# Stepwise mutation of a nanobody against the ascorbate-specific phosphotransferase enzyme IIB component

The binder covers a surface where the target's N-terminus, neighbouring loops and C-terminal helix come together, mixing aliphatic side chains, charged groups and exposed backbone. The target is the bacterial ascorbate-specific phosphotransferase enzyme IIB component, and the binder is a 123-residue nanobody (VHH).

Target sequence: MLKVIAACGSGMGSSQIIKMKIGKVFKKLGIDVTIQHNSVGEAKSQASSFDVVFCSEVLKSNFKRAEESGTIIIGLKNILSEQEMEEKVIEQIVNKK

Starting nanobody: QLQLVETGGGLVKPGGSLRLSCVVSGFVVRASGMAWVRQAPGKELEWVSSIFAIRDRIYYEDSVKGRFTISTDNAKNTLYLQMSSLKPEDTAVYYCARASTNYLTTVATMAHWGQGTQVTVSS

Predicted structure:
Amino acid sequence: MLKVIAACGSGMGSSQIIKMKIGKVFKKLGIDVTIQHNSVGEAKSQASSFDVVFCSEVLKSNFKRAEESGTIIIGLKNILSEQEMEEKVIEQIVNKK
Amino acid sequence: QLQLVETGGGLVKPGGSLRLSCVVSGFVVRASGMAWVRQAPGKELEWVSSIFAIRDRIYYEDSVKGRFTISTDNAKNTLYLQMSSLKPEDTAVYYCARASTNYLTTVATMAHWGQGTQVTVSS
């Protein structure tokens, strides 16, 4: 079961929607997940204990330490795009060796 | 629909080798806790080995360490167990299973099972 964290900058009102969309993408791909949503600062401090981080693409640099410890960092150009989420999950999780 | 299909069992002499395969459809092996579990005649299910490939986490039951190697081929969505230096006490039905939690070293957390493949080690 993958431990997933979604890191958003601001706009707390959309956090449940992002969490729901990520959950739909993983369910479609046959991947069991737990999903937590946090601010970027909170996510940064926890990220190395998670398997996957989703964030805005411009914020990926906040997660460099977690990436070095083996956490997969998925940056999104459109944080609400299920299509982009799915494409990047396939590329970075499903098809990666 | 989830499907796990084991192959590669058979009859082998002590000291021999076998490779078991488990072809999976309906979920992603790389992103799942996967296990081999065995049941010897008249015995309870015994956890053998587990892998969480995405994080490079691998576990072995003490009696198989150094003899068995668990691995995945993520492109084929397939789990393997390479068995070497086989002993009569390794005789069992071997099951491929998916864990329902991240606690991978017990039978109790295994949720989806294959049909099993028979391994017989006869002296």
């Amino acid at each position: 079961m993958l431990k997933v964290i979604a890191a958003c900058g601001s706009g707390m009102g959309s956090s449940q929607i992002i969490k729901m969309k990520i959950g739909k993408v993983f369910k479609k791909l046959g991947i069991d997940v737990t999903i937590q949503h946090n601010s970027v600062g909170e996510a940064k401090s926890q990220a190395s204990s998670f398997d996957v981080v989703f964030c805005s693409e411009v914020l990926k640099s906040n997660f460099k330490r977690a990436e070095e410890s083996g956490t997969i960092i998925i940056g999104l150009k459109n944080i609400l795009s299920e299509q982009e989420m799915e494409e990047k999950v396939i590329e970075q999780i499903v098809n990666k060796k | 629909q989830l499907q796990l299909v084991e192959t590669g069992g058979g009859l082998v002499k002590p000291g021999g080798s076998l490779r078991l395969s488990c072809v999976v459809s309906g979920f992603v092996v790389r992103a799942s806790g996967m296990a081999w579990v065995r049941q010897a005649p008249g015995k309870e299910l015994e956890w053998v080995s587990s892998i969480f490939a995405i994080r490079d986490r691998i576990y072995y039951e003490d009696s198989v360490k150094g003899r068995f190697t668990i691995s995945t081929d993520n492109a084929k969505n397939t789990l393997y167990l390479q068995m070497s230096s086989l002993k009569p006490e390794d005789t069992a039905v071997y099951y491929c299973a998916r864990a329902s939690t991240n606690y991978l070293t017990t039978v109790a957390t295994m949720a989806h099972w294959g049909q099993g493949t028979q391994v017989t080690v006869s002296s």

All structures and binding effects here are model predictions, and experiments might show otherwise. Residues are numbered sequentially along each chain, not by an antibody scheme. Each step mutates the parent sequence, meaning the best nanobody so far.

## Step 1: G33K

Carrying G33K, the binder is predicted to bind the target less readily. In CDR1, lysine only grazes target M1, as glycine does. Elsewhere, binder N102 loses its hold on M1, and binder V28 loses its backbone hydrogen bond to target G30. The long side chain may displace its neighbours, and it is not kept.

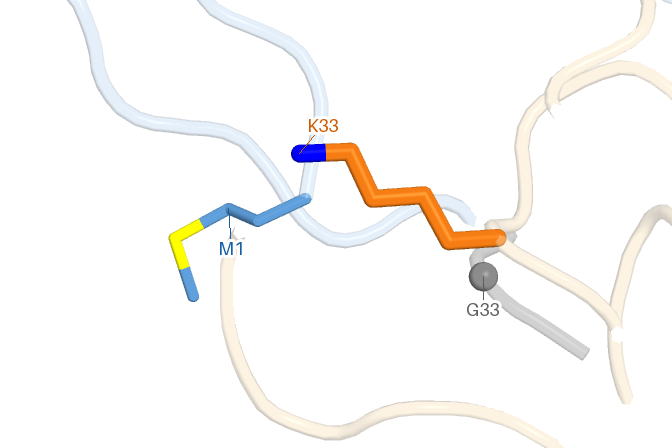
G33K beside target M1, with the old side chain in gray, the new one in orange and the target in blue. Each close-up shows one of several predicted models, with close polar atoms joined by dashes; only those that persist from model to model count as bonds in the text.

## Step 2: N102G

In this binder, N102G reduces predicted binding. N102, in CDR3, rests against target M1 and hydrogen-bonds to its backbone. Glycine makes no lasting contact, which probably accounts for the decline, and asparagine stays.

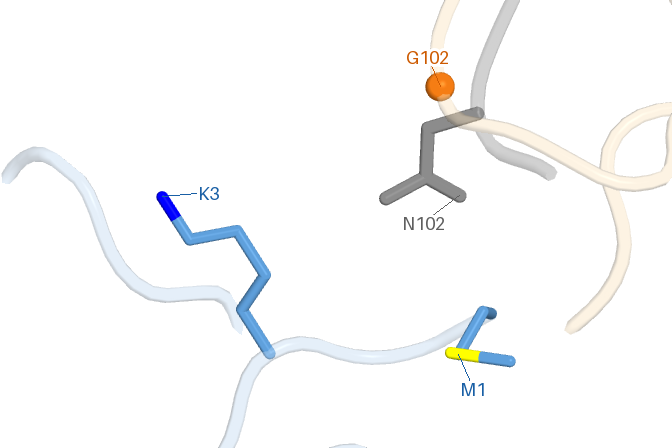
N102G with target M1 and K3.

## Step 3: R55D

R55D leaves the nanobody a far weaker binder in the model. In CDR2, R55 lies against target D51, forms a salt bridge with it and hydrogen-bonds to the backbone of target F50. The variant cannot be placed reliably on the target and is dropped. A short acidic side chain would plausibly be repelled by D51.

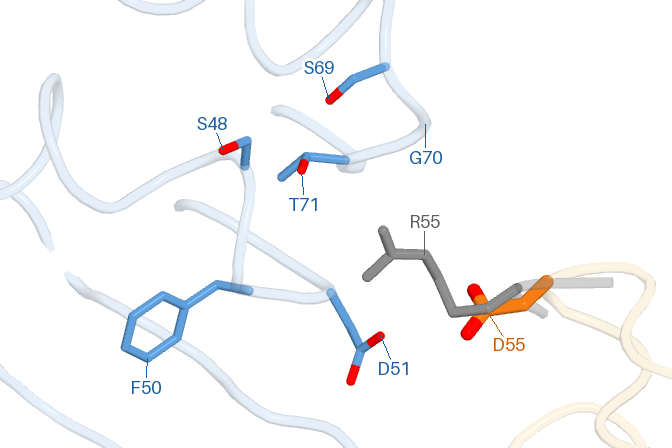
R55D with target S48, F50, D51, S69, G70 and T71.

## Step 4: F27P

With F27P, the binder is expected to bind much less readily. F27 in CDR1 only brushes target G30, yet the variant has no dependable binding mode. Proline restricts the backbone and removes an aromatic ring that often supports CDR1, so the loop may lose its shape. F27 is retained.

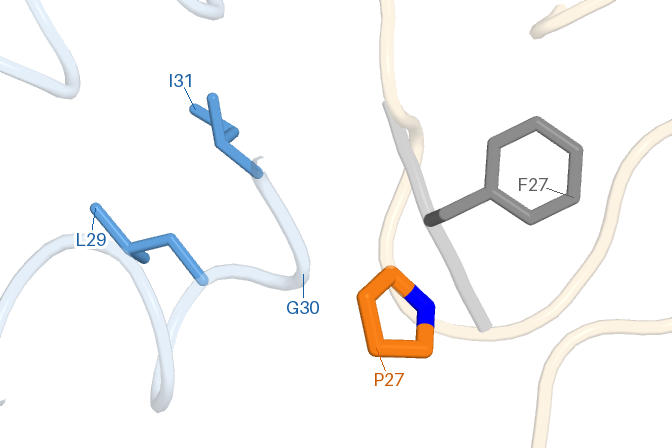
F27P, laid onto the parent's pose, with target L29, G30 and I31.

## Step 5: G33R/S100G

G33R/S100G lowers computed binding. Both original residues, in CDR1 and CDR3 respectively, make only marginal contact with target M1. R33 gains a hydrogen bond to the M1 backbone, while G100 has no stable contact and binder N102 loses its bond and packing with M1. The resemblance to G33K suggests that a long residue at 33 competes with N102, although the two mutations are not separated here. Neither is kept.

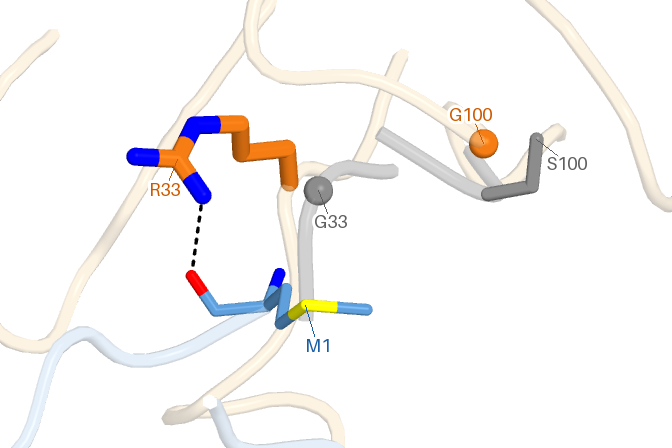
G33R/S100G with target M1.

## Step 6: R30D

R30D makes the nanobody a much weaker predicted binder. R30 reaches from CDR1 to the end of the target's last helix, hydrogen-bonding to the backbone of I93 and K96 and lying along K96. The aspartate variant yields no trustworthy complex and is discarded. Helix C-termini expose carbonyl oxygens, which likely suit a positive hydrogen-bond donor much better than a carboxylate.

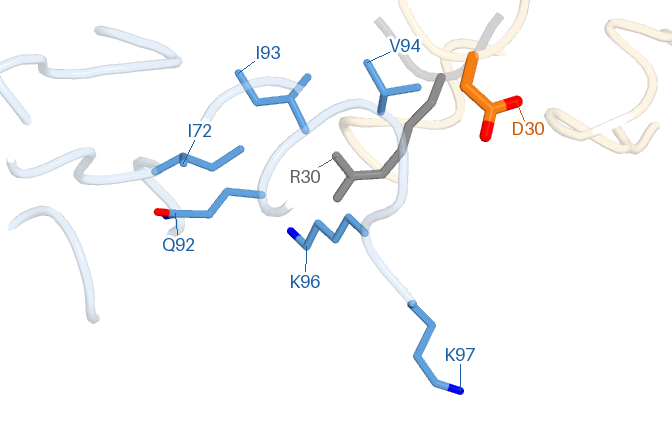
R30D with target I72, Q92, I93, V94, K96 and K97.

## Step 7: N102M

Bearing N102M, the binder is modelled as binding less readily. Methionine lacks the amide that lets asparagine bond to the backbone of target M1, and it does not settle against M1 either. Hydrophobicity alone appears to be no substitute, so the parent sequence stands.

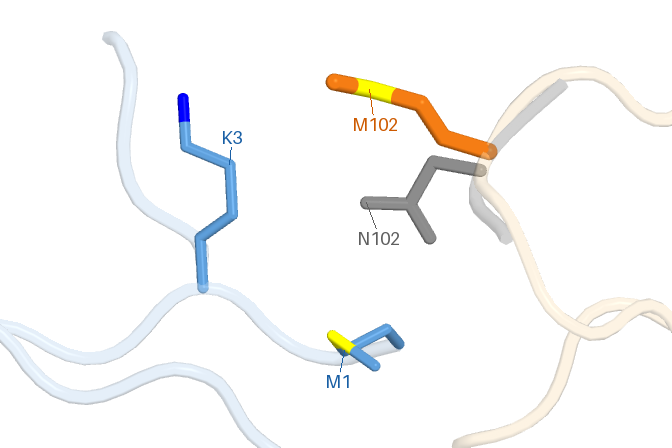
N102M with target M1 and K3.

## Step 8: A31E

A31E sharply reduces predicted binding. The methyl group of A31, in CDR1, sits against target L2 and I31, whereas the variant has no well-defined placement. Glutamate probably brings too much bulk and an unpaired charge to this hydrophobic patch. Alanine remains.

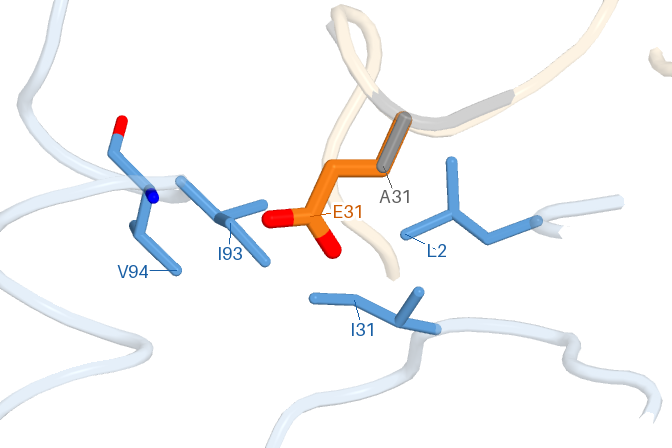
A31E, laid onto the parent's pose, with target L2, I31, I93 and V94.

## Step 9: N102D

N102D leaves a binder that is computed to be weaker. Aspartate is close to asparagine in shape, but the hydrogen bond and packing with target M1 give way to a glancing contact. The loss of the amide as a donor is a likely cause, and the mutation is set aside.

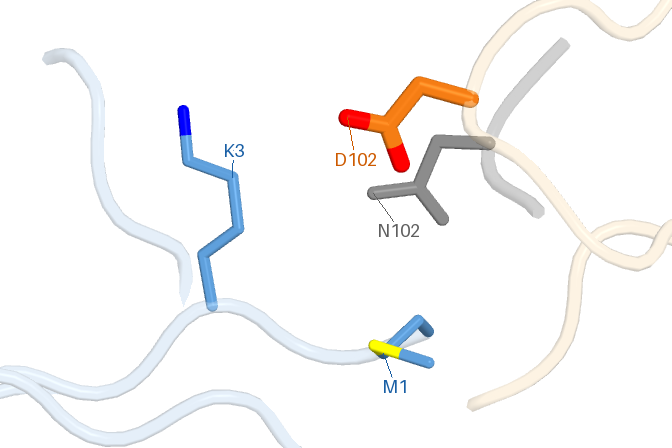
N102D with target M1 and K3.

## Step 10: R98K

Carrying R98K, the binder is predicted to bind the target more readily. Both residues form a salt bridge from CDR3 to target D32, so the contacts do not explain the gain. The smaller lysine may fit the space more easily. R98K enters the parent sequence.

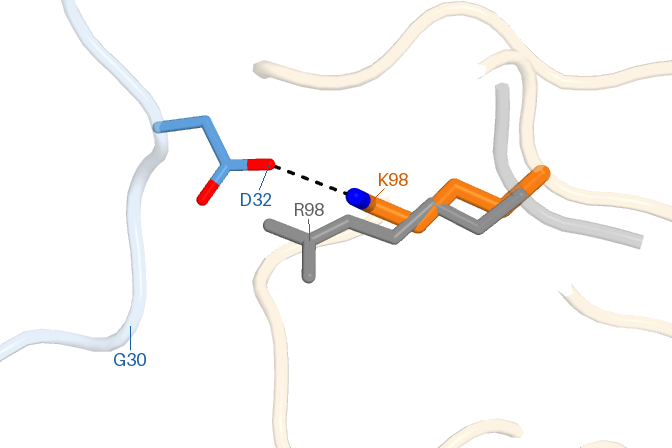
R98K with target G30 and D32.

## Step 11: G26Q/F52V

In this binder, G26Q/F52V greatly reduces modelled binding. Position 26 in CDR1 skims target G30 with either residue. In CDR2, F52 lies against target L2 and D51 in the current parent, while valine holds no contact. New packing between binder V28 and target V94 does not compensate. Valine may be too short, but a cost from G26Q cannot be excluded, and both are dropped.

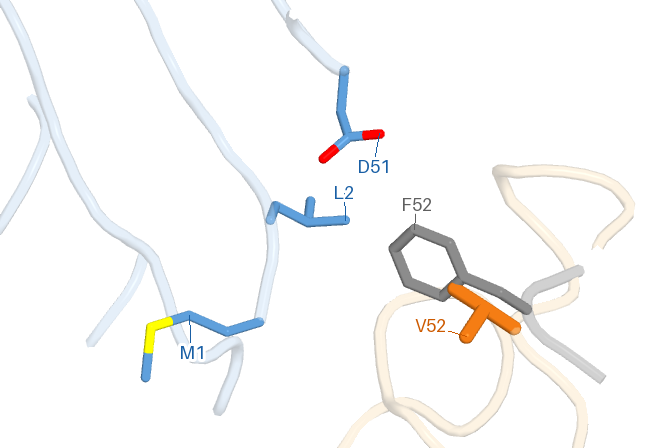
F52V with target M1, L2 and D51.

## Step 12: D56G/R57E

D56G/R57E makes the nanobody a stronger predicted binder. Neither CDR2 position has a persistent target contact before or after. Nearby, binder F52 gains packing against target M1, and binder R55 loses its hydrogen bond to the backbone of target F50. The benefit is presumably indirect, perhaps through altered loop flexibility or charge, and cannot be assigned to either mutation. Both join the parent sequence.

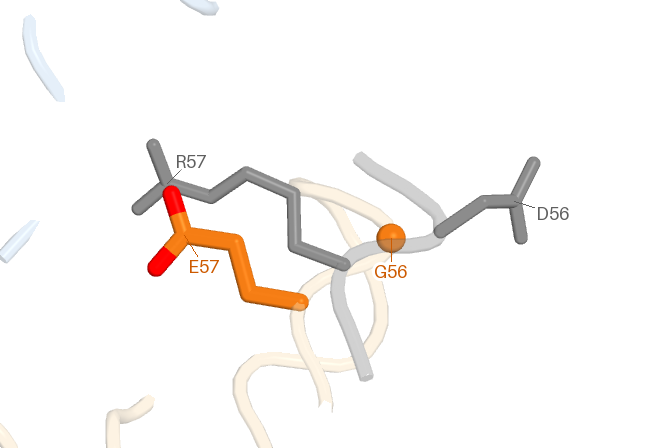
D56G/R57E, with no target residue close enough to be drawn.

## Step 13: F52Y/N102S

With F52Y/N102S, the binder is expected to bind far less readily. Y52 trades packing against target M1 and L2 for a hydrogen bond to target D51, while S102 loses asparagine's contacts with M1. Binder R55 regains its bond to the backbone of target F50. Releasing the target's N-terminus from both CDR2 and CDR3 may outweigh these polar gains, though each mutation's share is unknown. Neither is kept.

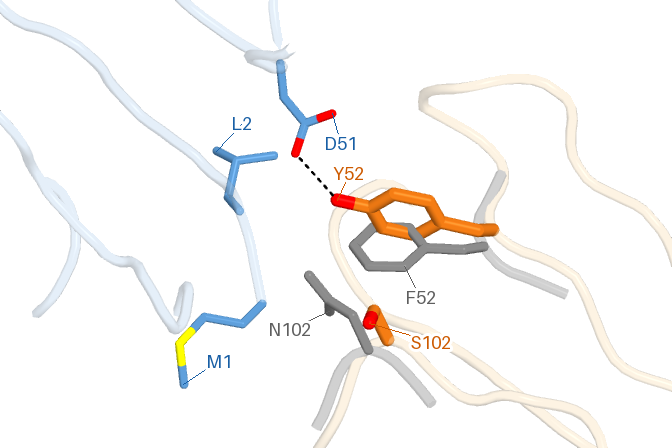
F52Y/N102S with target M1, L2 and D51.

## Step 14: N102W

N102W lowers computed binding by a wide margin. Tryptophan preserves the backbone hydrogen bond and packing with target M1 and also rests against target K3, so the contacts do not account for the loss. Accommodating the large ring may strain CDR3. Asparagine is retained.

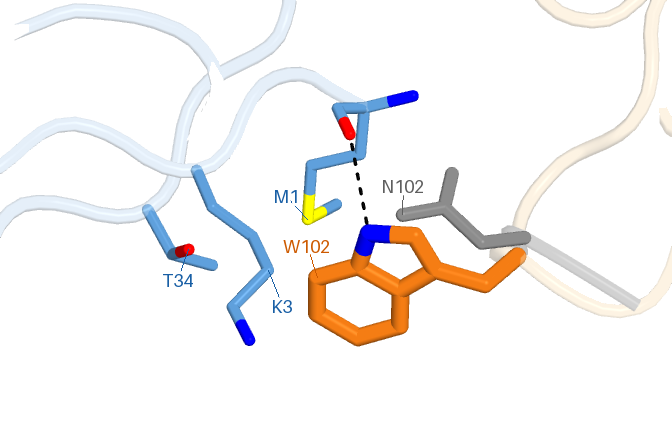
N102W with target M1, K3 and T34.

## Step 15: K98R

K98R leaves the nanobody a weaker binder in the model. The salt bridge to target D32 again persists through the exchange. This reversal agrees with step 10 and shows that the preference for lysine survives the CDR2 changes, so K98 stays.

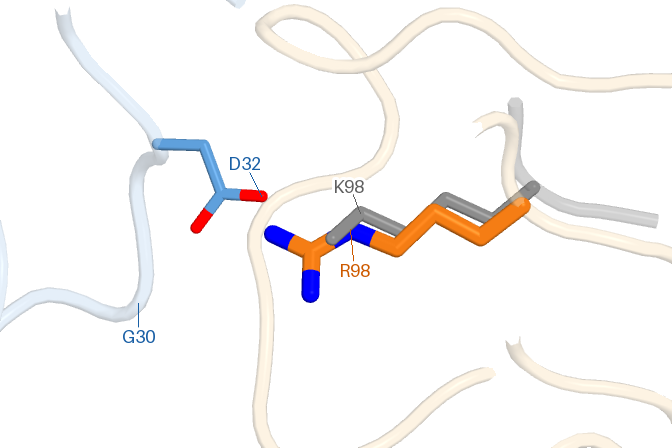
K98R with target G30 and D32.

## Step 16: F52R

Bearing F52R, the binder is predicted to bind more readily. Phenylalanine's packing against target M1 and L2 is replaced by a hydrogen bond to the M1 backbone and a salt bridge with target D51. Binder R55 gives up its own salt bridge with D51 and bonds to the backbone of target S48 and F50, while binder R30 gains a bond to the backbone of target Q92.

Arginine seems to have the reach and charge to engage M1 and D51 together, which neither valine nor tyrosine does in its double mutant. It may also free R55 for other partners. F52R is carried forward.

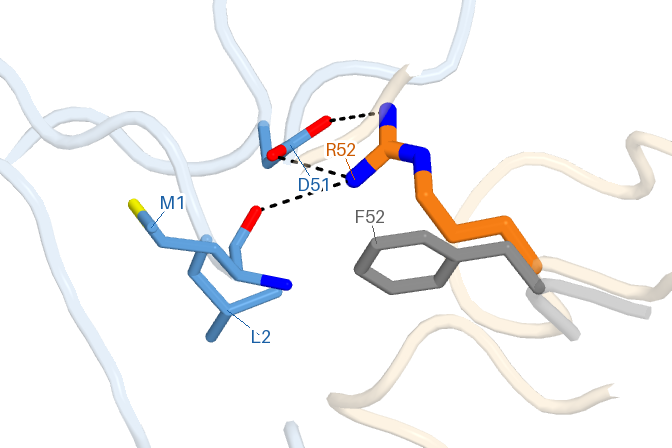
F52R with target M1, L2 and D51.

## Step 17: G33L/S100N

G33L/S100N strongly reduces predicted binding. Both positions only graze target M1 before and after, so the contacts offer no explanation. Bulk at 33 may disturb the packing between loops, consistent with the lysine and arginine variants, but S100N could also contribute. The pair is not adopted.

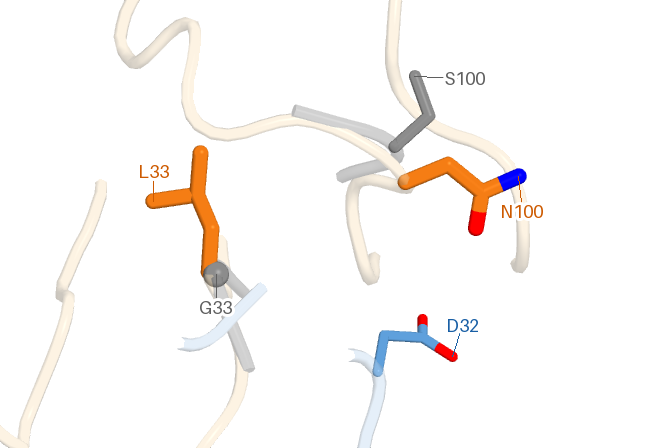
G33L/S100N with target D32.

## Final design: F52R/D56G/R57E/R98K

The best design overall carries F52R/D56G/R57E/R98K. It is predicted to bind far better than the starting nanobody, and its interface is modelled with confidence.

Final sequence: QLQLVETGGGLVKPGGSLRLSCVVSGFVVRASGMAWVRQAPGKELEWVSSIRAIRGEIYYEDSVKGRFTISTDNAKNTLYLQMSSLKPEDTAVYYCAKASTNYLTTVATMAHWGQGTQVTVSS

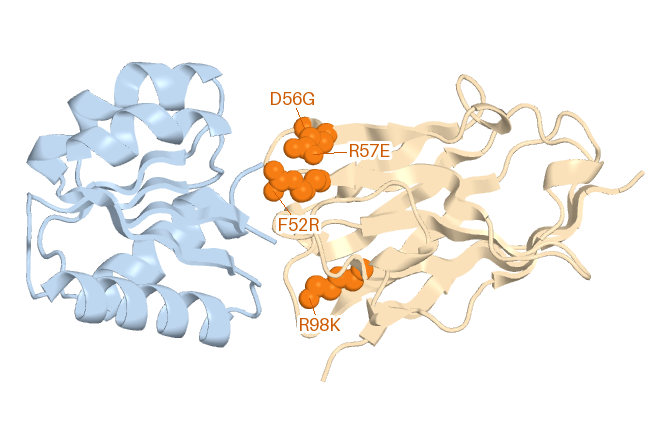
The final complex, with the target in pale blue, the binder in pale orange and the side chains that differ from the start as orange spheres.

## What the predictions favor on this target

The predictions favor basic side chains facing the target's acidic residues and exposed backbone. Binder K98 pairs with target D32 and is preferred to arginine in both backgrounds. Binder R52 links target D51 with the backbone of M1. Binder R55 bonds to target T71 and the backbone of S48 and F50, and binder R30 bonds to the backbone of target Q92 and I93. Aspartate at 30 or 55 is strongly disfavored, whereas glutamate is accommodated at 57, away from the contact surface, alongside G56.

Small to medium nonpolar residues cover the hydrophobic patch. Binder A31 meets target L2 and I31, where glutamate is very costly. Binder V28 lies against target I31 and shares a backbone hydrogen bond with target G30, and binder I54 meets target L2 and I72, although neither V28 nor I54 is varied.

At the target's N-terminus, the predictions prefer asparagine at binder position 102, a compact hydrogen-bond donor, to smaller, acidic or bulky hydrophobic replacements. They also argue against proline at 27 and against large side chains in place of G33, two binder positions that hardly reach the target but may shape the loops that do.